# Side-chain changes in a nanobody against a DUF2384 protein

The target was a DUF2384 domain-containing protein from a Gammaproteobacteria bacterium, possibly a single domain of the full protein. The site comprised its N-terminal loop and helical surfaces from the middle and C-terminal end of the chain.

Target sequence: MVFKINKPFESERKISQSVIQVIELLGMYNAELARILGQQCGDIGELTSGQRCIKRGSNAWHQAALFIETYHLLFDYFDADSVAMYHWMRAHNKHLKGTPHLLIVDDNKLQSIHDYLCQLNQQKSQQADR

Starting nanobody (VHH): QVQLQESGGGLVQAGGSLRLSCAASGTISYIRVMGWYRQAPGKEREFVAAITSSRSTDYADSVKGRFTISRDNAKNTVYLQMNSLKPEDTAVYYCAVRAYTPGSTLGYDYWGQGTQVTVSS

Predicted starting complex, target first:
């Protein structure tokens, strides 16, 4: 579409592959992805093997899209520094009042993390004009 | 909700220059990419240029070296400086942005209404 930069959502296969890749890049477990998507661990095993795809319009689809977008915002903020991204997810964050990784997995705060990273990216872009 | 307002279109002779502007307003959390598309009569809309929040740029081959995209992040505004204009550049030019709004799940593509550029020979 516009800008052709990112098309993980154009098919059920692509979003499913992308969300699995995101948990691997962030050093997360299948059980944690199951909690994020509202699915059982067995369902995640079938996603990783390619036997199943996340269905368009499902809750799992919306959560996967939000998680993939959150990863992209994190990627932008840290200029693709995977070490900084990994540590940011696992360090206590004063603004969020918690650890982003645990807030996402345990507290259903994925949208809050997403929105915060949007704010950080916007602030960074405005500061870069200096 | 994001609104885009283009300006700067018009009639110009071949070899001339125009500068397009597009300001984004509304409830905006983050504008990830800003850019320009164009559509000539009877043709499909085509990519012209894009610029990211970190100012990485991309151009269609047909405009490289003649057009320059820039953005002012404090004003949420993108510009297209069009030099050495040719009759084949005649089109409606659309501003487009990919932006996030508070509470959204995804970034969405927002489009302006378009501004006419006409290059006479």
């Amino acid at each position: 579409m516009v800008f052709k930069i990112n098309k993980p959502f154009e098919s059920e296969r692509k979003i499913s592959q992308s969300v699995i890749q995101v948990i691997e890049l962030l050093g997360m477990y299948n059980a944690e992805l199951a909690r994020i998507l509202g699915q059982q661990c067995g369902d995640i095993g079938e996603l990783t093997s390619g036997q199943r795809c996340i269905k368009r319009g499902s809750n799992a689809w919306h959560q996967a899209a939000l998680f993939i977008e959150t990863y992209h915002l994190l990627f932008d903020y840290f200029d693709a520094d995977s070490v900084a991204m990994y540590h940011w997810m696992r360090a206590h964050n004063k603004h969020l009042k918690g650890t982003p990784h645990l807030l996402i997995v345990d507290d259903n705060k994925l949208q809050s993390i997403h929105d915060y990273l949007c704010q950080l990216n916007q602030q960074k872009s405005q500061q870069a004009d200096r | 909700q994001v609104q885009l307002q283009e300006s700067g279109g018009g009639l110009v002779q071949a070899g001339g220059s125009l500068r397009l502007s597009c300001a984004a307003s509304g409830t905006i959390s983050y504008i990830r990419v800003m850019g320009w598309y164009r559509q000539a009569p009877g043709k499909e809309r085509e990519f012209v240029a894009a610029i990211t929040s970190s100012r990485s740029t991309d151009y269609a081959d047909s405009v490289k070296g003649r057009f320059t995209i820039s953005r002012d992040n404090a004003k949420n505004t993108v510009y297209l400086q069009m030099n050495s204009l040719k009759p084949e550049d005649t089109a409606v030019y659309y501003c487009a942005v990919r932006a996030y709004t508070p509470g959204s799940t995804l970034g969405y593509d927002y489009w302006g209404q378009g501004t006419q550029v006409t290059v006479s020979s």

All structures and binding outcomes here were computed rather than measured. Residues were numbered sequentially along each chain, not by an antibody scheme. Every change was made in the binder, and each variant was compared with the reference, the best design up to that point.

## CDR1 against the helices

The first variant was S29T/Y30S. Binder S29 grazed target C118 and Q122, while Y30 lay against target L73, C118, N121 and Q122 and hydrogen-bonded to D76. Predicted affinity fell sharply, and no reliable complex emerged. Loss of the broad aromatic surface was a plausible cause, although the two changes were not separated.

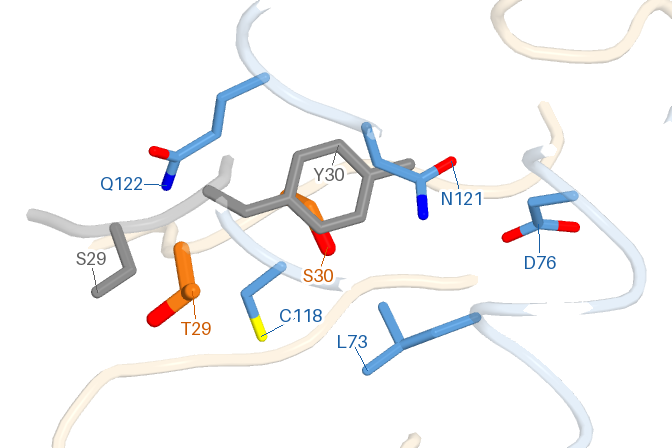
S29T/Y30S near target L73, D76, C118, N121 and Q122, with old side chains gray, new ones orange and target residues blue. Each close-up shows one of several predicted models, with close polar atoms joined by dashes; the text follows the consensus of the predictions, so the two can differ.

Y30F kept the ring that met this patch and removed the hydroxyl. The variant was predicted to bind worse, and its placement was uncertain. The hydroxyl, which could reach target D76 and suited the partly polar surroundings, therefore seemed to contribute.

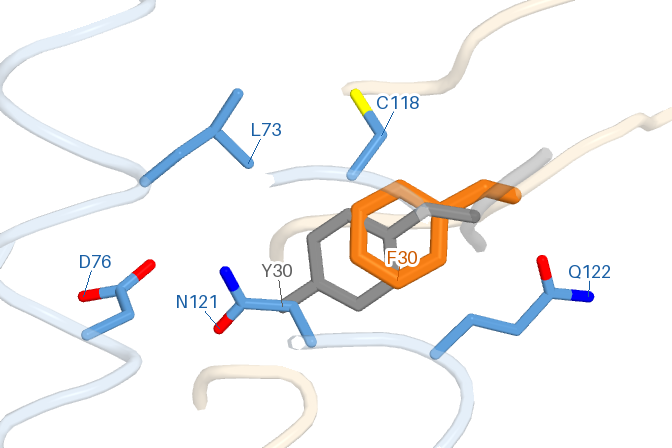
Y30F beside target L73, D76, C118, N121 and Q122.

## The CDR3 loop

S104R replaced a serine whose backbone hydrogen-bonded to target Q111. Predicted binding was essentially unchanged, and the serine was retained. The arginine found no lasting partner, and the binder shifted: its S29, F47 and D58 gained contacts with target Q122, K4 and F3, respectively, while its N73 lost a hydrogen bond to the target S125 backbone. These gains and losses may have cancelled.

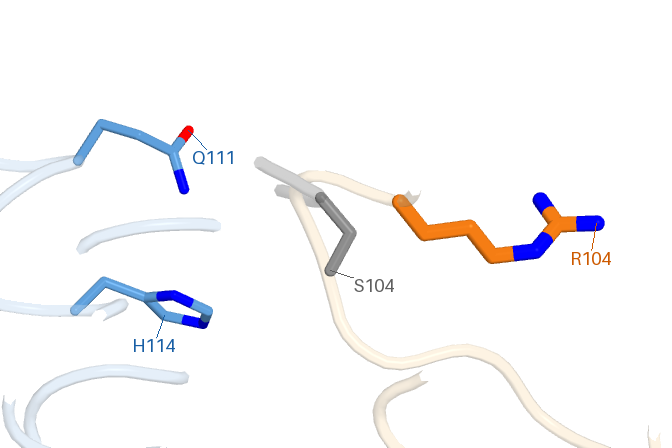
S104R with target Q111 and H114.

G103V added a branched side chain where glycine only brushed target Q111 and D115. The change was expected to hurt, and the complex could not be modelled with confidence. The loop may have needed glycine's small size or backbone freedom.

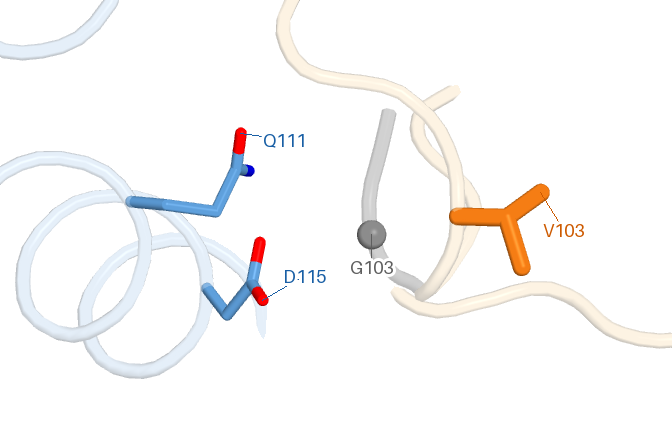
G103V laid onto the earlier design's pose, near target Q111 and D115.

L106Y exchanged a leucine that rested against target F9, A65 and E69. It was predicted to strengthen binding greatly, and the variant became the reference. The tyrosine retained only the F9 contact. An aromatic pairing may have been favorable, but the contacts alone did not explain so large a gain.

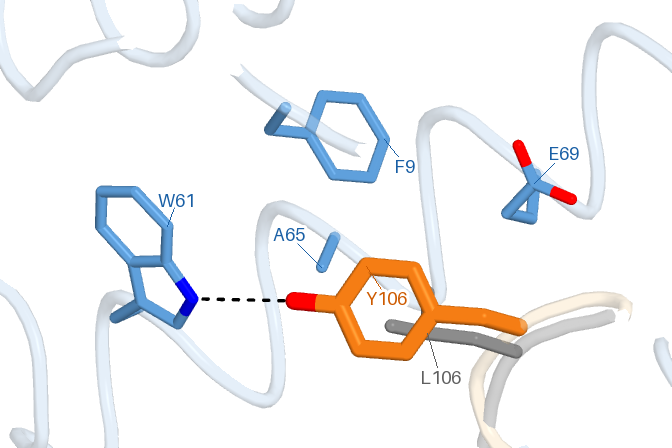
L106Y among target F9, W61, A65 and E69.

## Contacts across the three CDRs

I31Y/G103T altered an isoleucine whose backbone hydrogen-bonded to target Q122, together with the glycine near target Q111 and D115. The variant was a much poorer predicted binder and had no dependable docking position. Threonine may have hindered CDR3 as valine appeared to, but the bulkier residue 31 could also have been responsible.

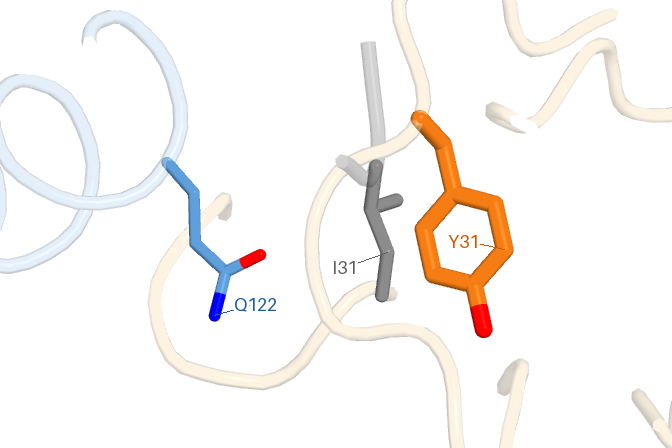
I31Y next to target Q122.

Y30L/V33L changed two CDR1 residues. In this reference, Y30 still covered target L73, C118, N121 and Q122, though without its D76 hydrogen bond, and V33 had no consistent partner. Predicted affinity dropped steeply, leaving the binding mode unresolved. Leucine may have been a poor substitute for the flat, polar-tipped tyrosine, although an effect of V33L could not be excluded.

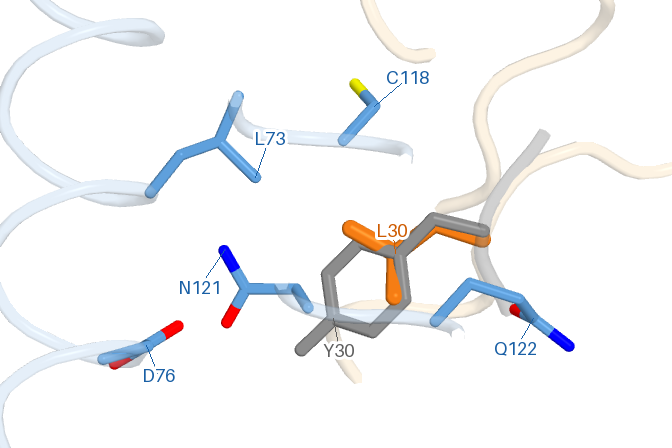
Y30L facing target L73, D76, C118, N121 and Q122.

S53G removed a CDR2 side chain that made only glancing contact with target S125. The variant was predicted to bind far worse, with no trustworthy pose. So light a contact did not account for this; glycine may instead have loosened the loop.

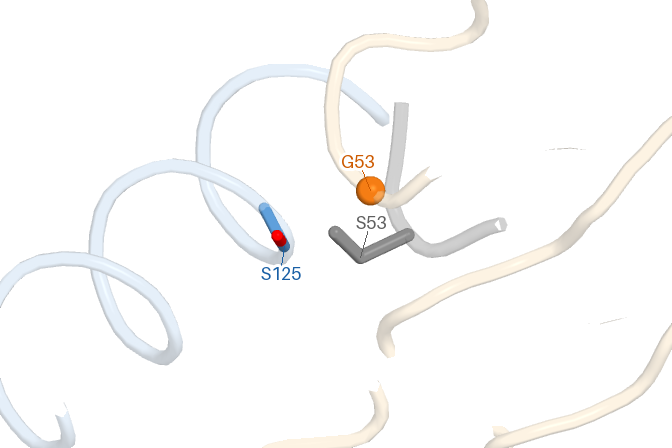
S53G close to target S125.

R55V/Y100D replaced an arginine that formed a salt bridge with target D129 and a tyrosine that hydrogen-bonded to target E69 while touching L73, H114 and C118. The pair was expected to hurt badly, and no convincing complex formed. Losing the charge pair, losing the ring and placing a carboxylate near E69 could each have contributed.

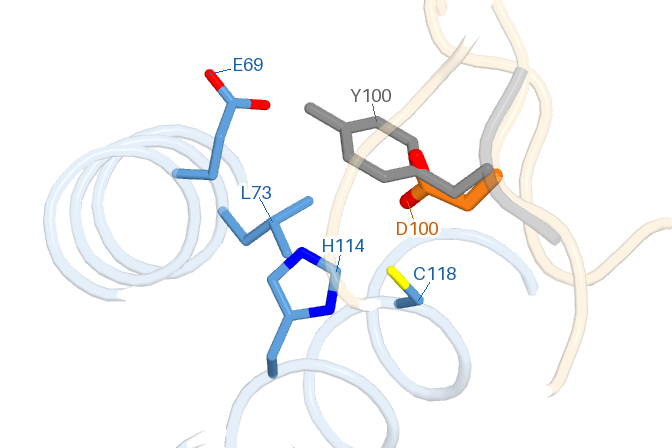
Y100D laid onto the earlier design's pose, among target E69, L73, H114 and C118.

R32Y/G103R exchanged the arginine paired with target D76 and, again, the glycine beside target Q111 and D115. Predicted binding weakened greatly, and the binder's position was ill defined. Tyrosine could not supply the positive charge, and arginine may have crowded CDR3, but their effects could not be told apart.

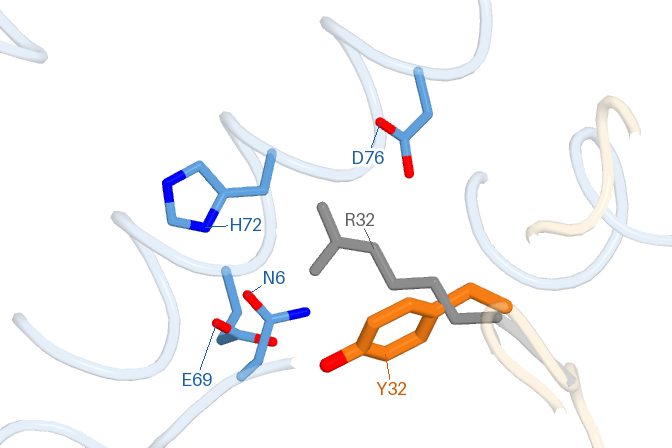
R32Y laid onto the earlier design's pose, with target N6, E69, H72 and D76.

R55Q/T105N introduced two amides. R55 had bridged to target D129, and T105 had hydrogen-bonded to target H62 while nestling against H62, A65 and L66. This was a far poorer predicted binder, without a credible bound arrangement. Glutamine lacked the charge, and asparagine may have been too polar for A65 and L66; either could have mattered.

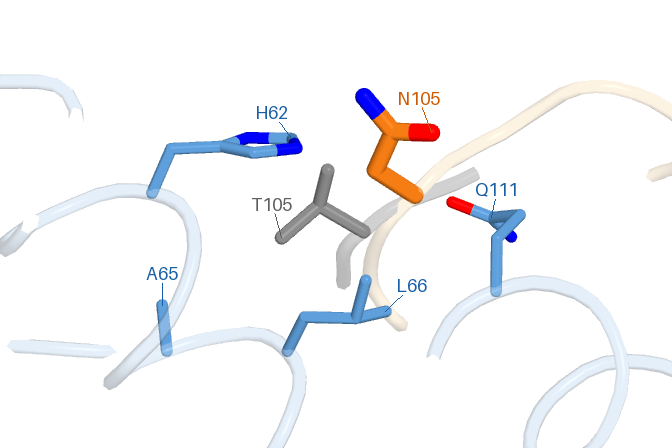
T105N near target H62, A65, L66 and Q111.

R32N placed a short, neutral residue at the salt bridge to target D76. Predicted affinity fell. The asparagine still hydrogen-bonded to D76, binder N73 gained a hydrogen bond to target D129, and binder R98 gained a salt bridge to target E69. These apparently did not compensate, suggesting that D76 was better served by a positive partner.

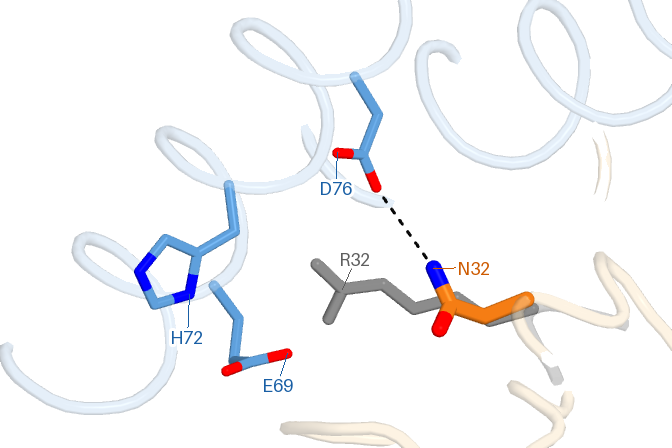
R32N with target E69, H72 and D76.

Y30I put a branched aliphatic residue in place of the ring spanning target L73, C118, N121 and Q122. It was predicted to weaken binding severely and gave no reliable pose. Because this change stood alone, it indicated that hydrophobicity was not sufficient here, and that tyrosine's shape and hydroxyl probably mattered.

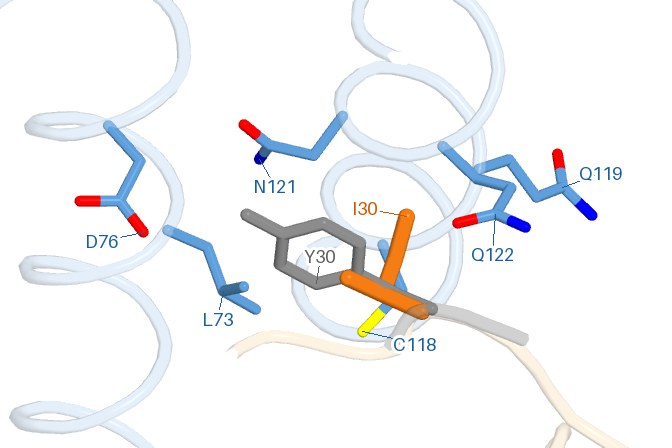
Y30I laid onto the earlier design's pose, against target L73, D76, C118, Q119, N121 and Q122.

## Charge pairs and nonpolar surfaces

R32K/T105V altered the partner of target D76 and the threonine that contacted target H62, A65 and L66. The variant was predicted to bind far better and became the reference. K32 preserved the salt bridge. V105 gave up H62, stayed against A65 and L66, and made a backbone hydrogen bond to target H114. Elsewhere, binder R55 settled against target D129 and the G103 backbone bonded to target D115, while binder Y106 left target F9. Swapping a hydroxyl for a methyl plausibly suited the nonpolar A65 and L66, but neither change could be credited alone.

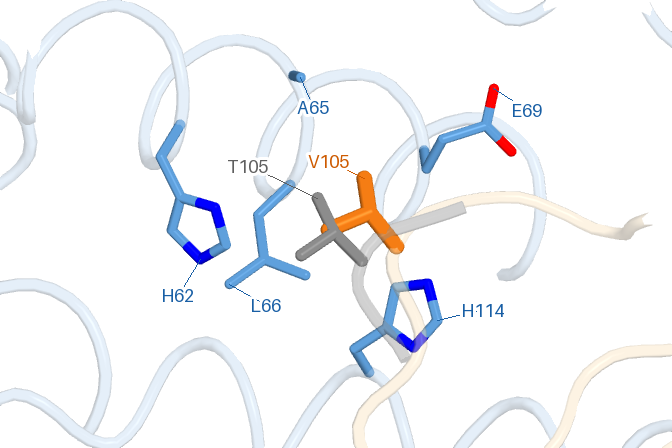
T105V among target H62, A65, L66, E69 and H114.

R55E/V105G reversed the charge facing target D129 and removed the side chain lying on target A65 and L66. Predicted affinity fell by a wide margin. E55 now sat near the like-charged D129, and G105 kept only the backbone bond to target H114. Hydrogen bonds from binder R98 to target K4 and from binder G103 to target D115 also disappeared. Repulsion and lost nonpolar contact were both likely contributors.

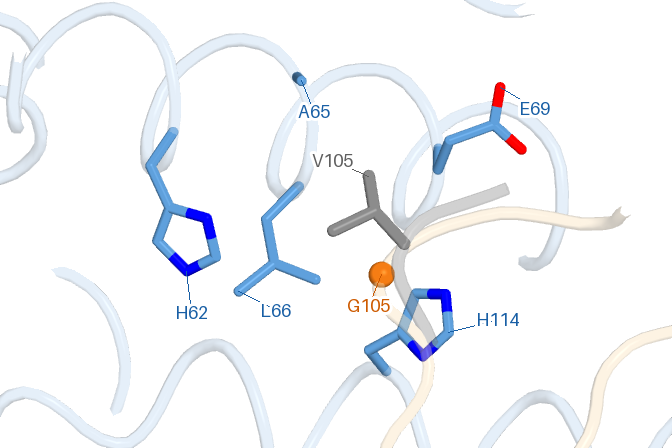
V105G with target H62, A65, L66, E69 and H114.

S53L/Y106A enlarged the serine at the edge of target S125 and truncated the tyrosine, which by then lay against target P8 and E69. The changes were expected to hurt substantially, and the complex was not confidently placed. Alanine probably left that surface uncovered, although leucine may also have disturbed CDR2.

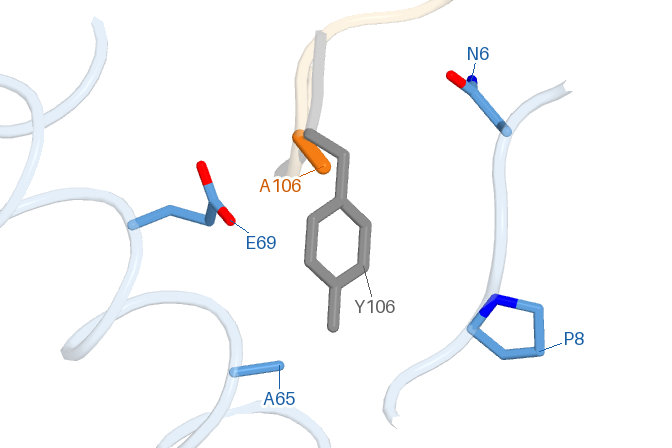
Y106A near target N6, P8, A65 and E69.

Y30T/Y100L replaced two tyrosines that both touched target L73 and C118. Y30 also reached target N121 and Q122, while Y100 contacted target H114 and hydrogen-bonded to E69. The variant was predicted to bind much worse, with no well-defined pose. Stripping both rings from a shared patch was the likely reason, though their separate contributions remained unknown.

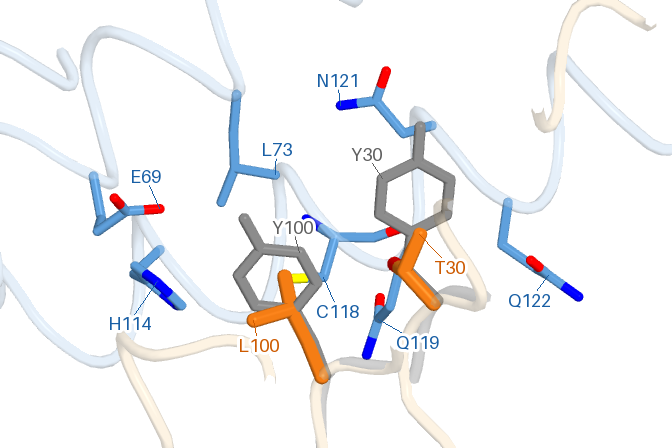
Y30T/Y100L laid onto the earlier design's pose, with target E69, L73, H114, C118, Q119, N121 and Q122.

## The assembled interface

The best design carried R32K/T105V/L106Y. It was predicted to bind far better than the starting nanobody, and its interface was modelled with confidence.

Final sequence: QVQLQESGGGLVQAGGSLRLSCAASGTISYIKVMGWYRQAPGKEREFVAAITSSRSTDYADSVKGRFTISRDNAKNTVYLQMNSLKPEDTAVYYCAVRAYTPGSVYGYDYWGQGTQVTVSS

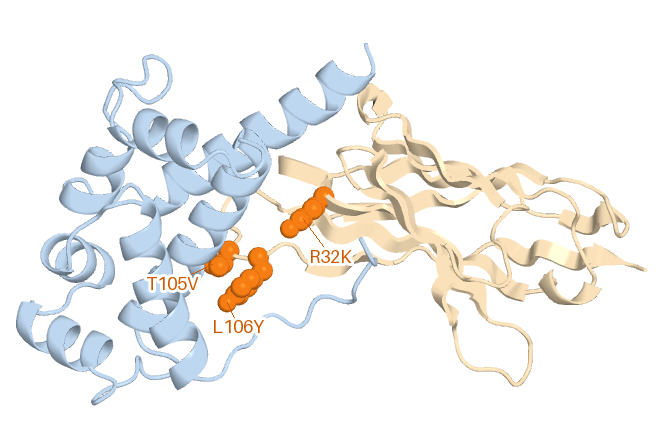
The whole final complex, with the target pale blue, the binder pale orange and side chains differing from the start as orange spheres.

In this model, binder V33, Y37, F47, A50, A96 and R98 surrounded target F3, and framework N73, A74 and N76 hydrogen-bonded to the target's C-terminal helix. None of these was varied on its own.

The predictions favored tyrosines at binder positions 30 and 100 over target L73 and C118, and positive side chains at 32 and 55 opposite target D76 and D129. In CDR3 they favored tyrosine at 106, valine at 105 against target A65 and L66, and glycine at 103; in CDR2, serine at 53. Single changes supported the choices at 30, 53, 103 and 106 and the charge at 32, whereas the evidence for 55, 100, 105 and lysine over arginine at 32 came from paired changes. The predictions argued against replacing the interface tyrosines, neutralizing or reversing the two positive charges, adding bulk at 103, and assuming that a residue with little target contact was free to change.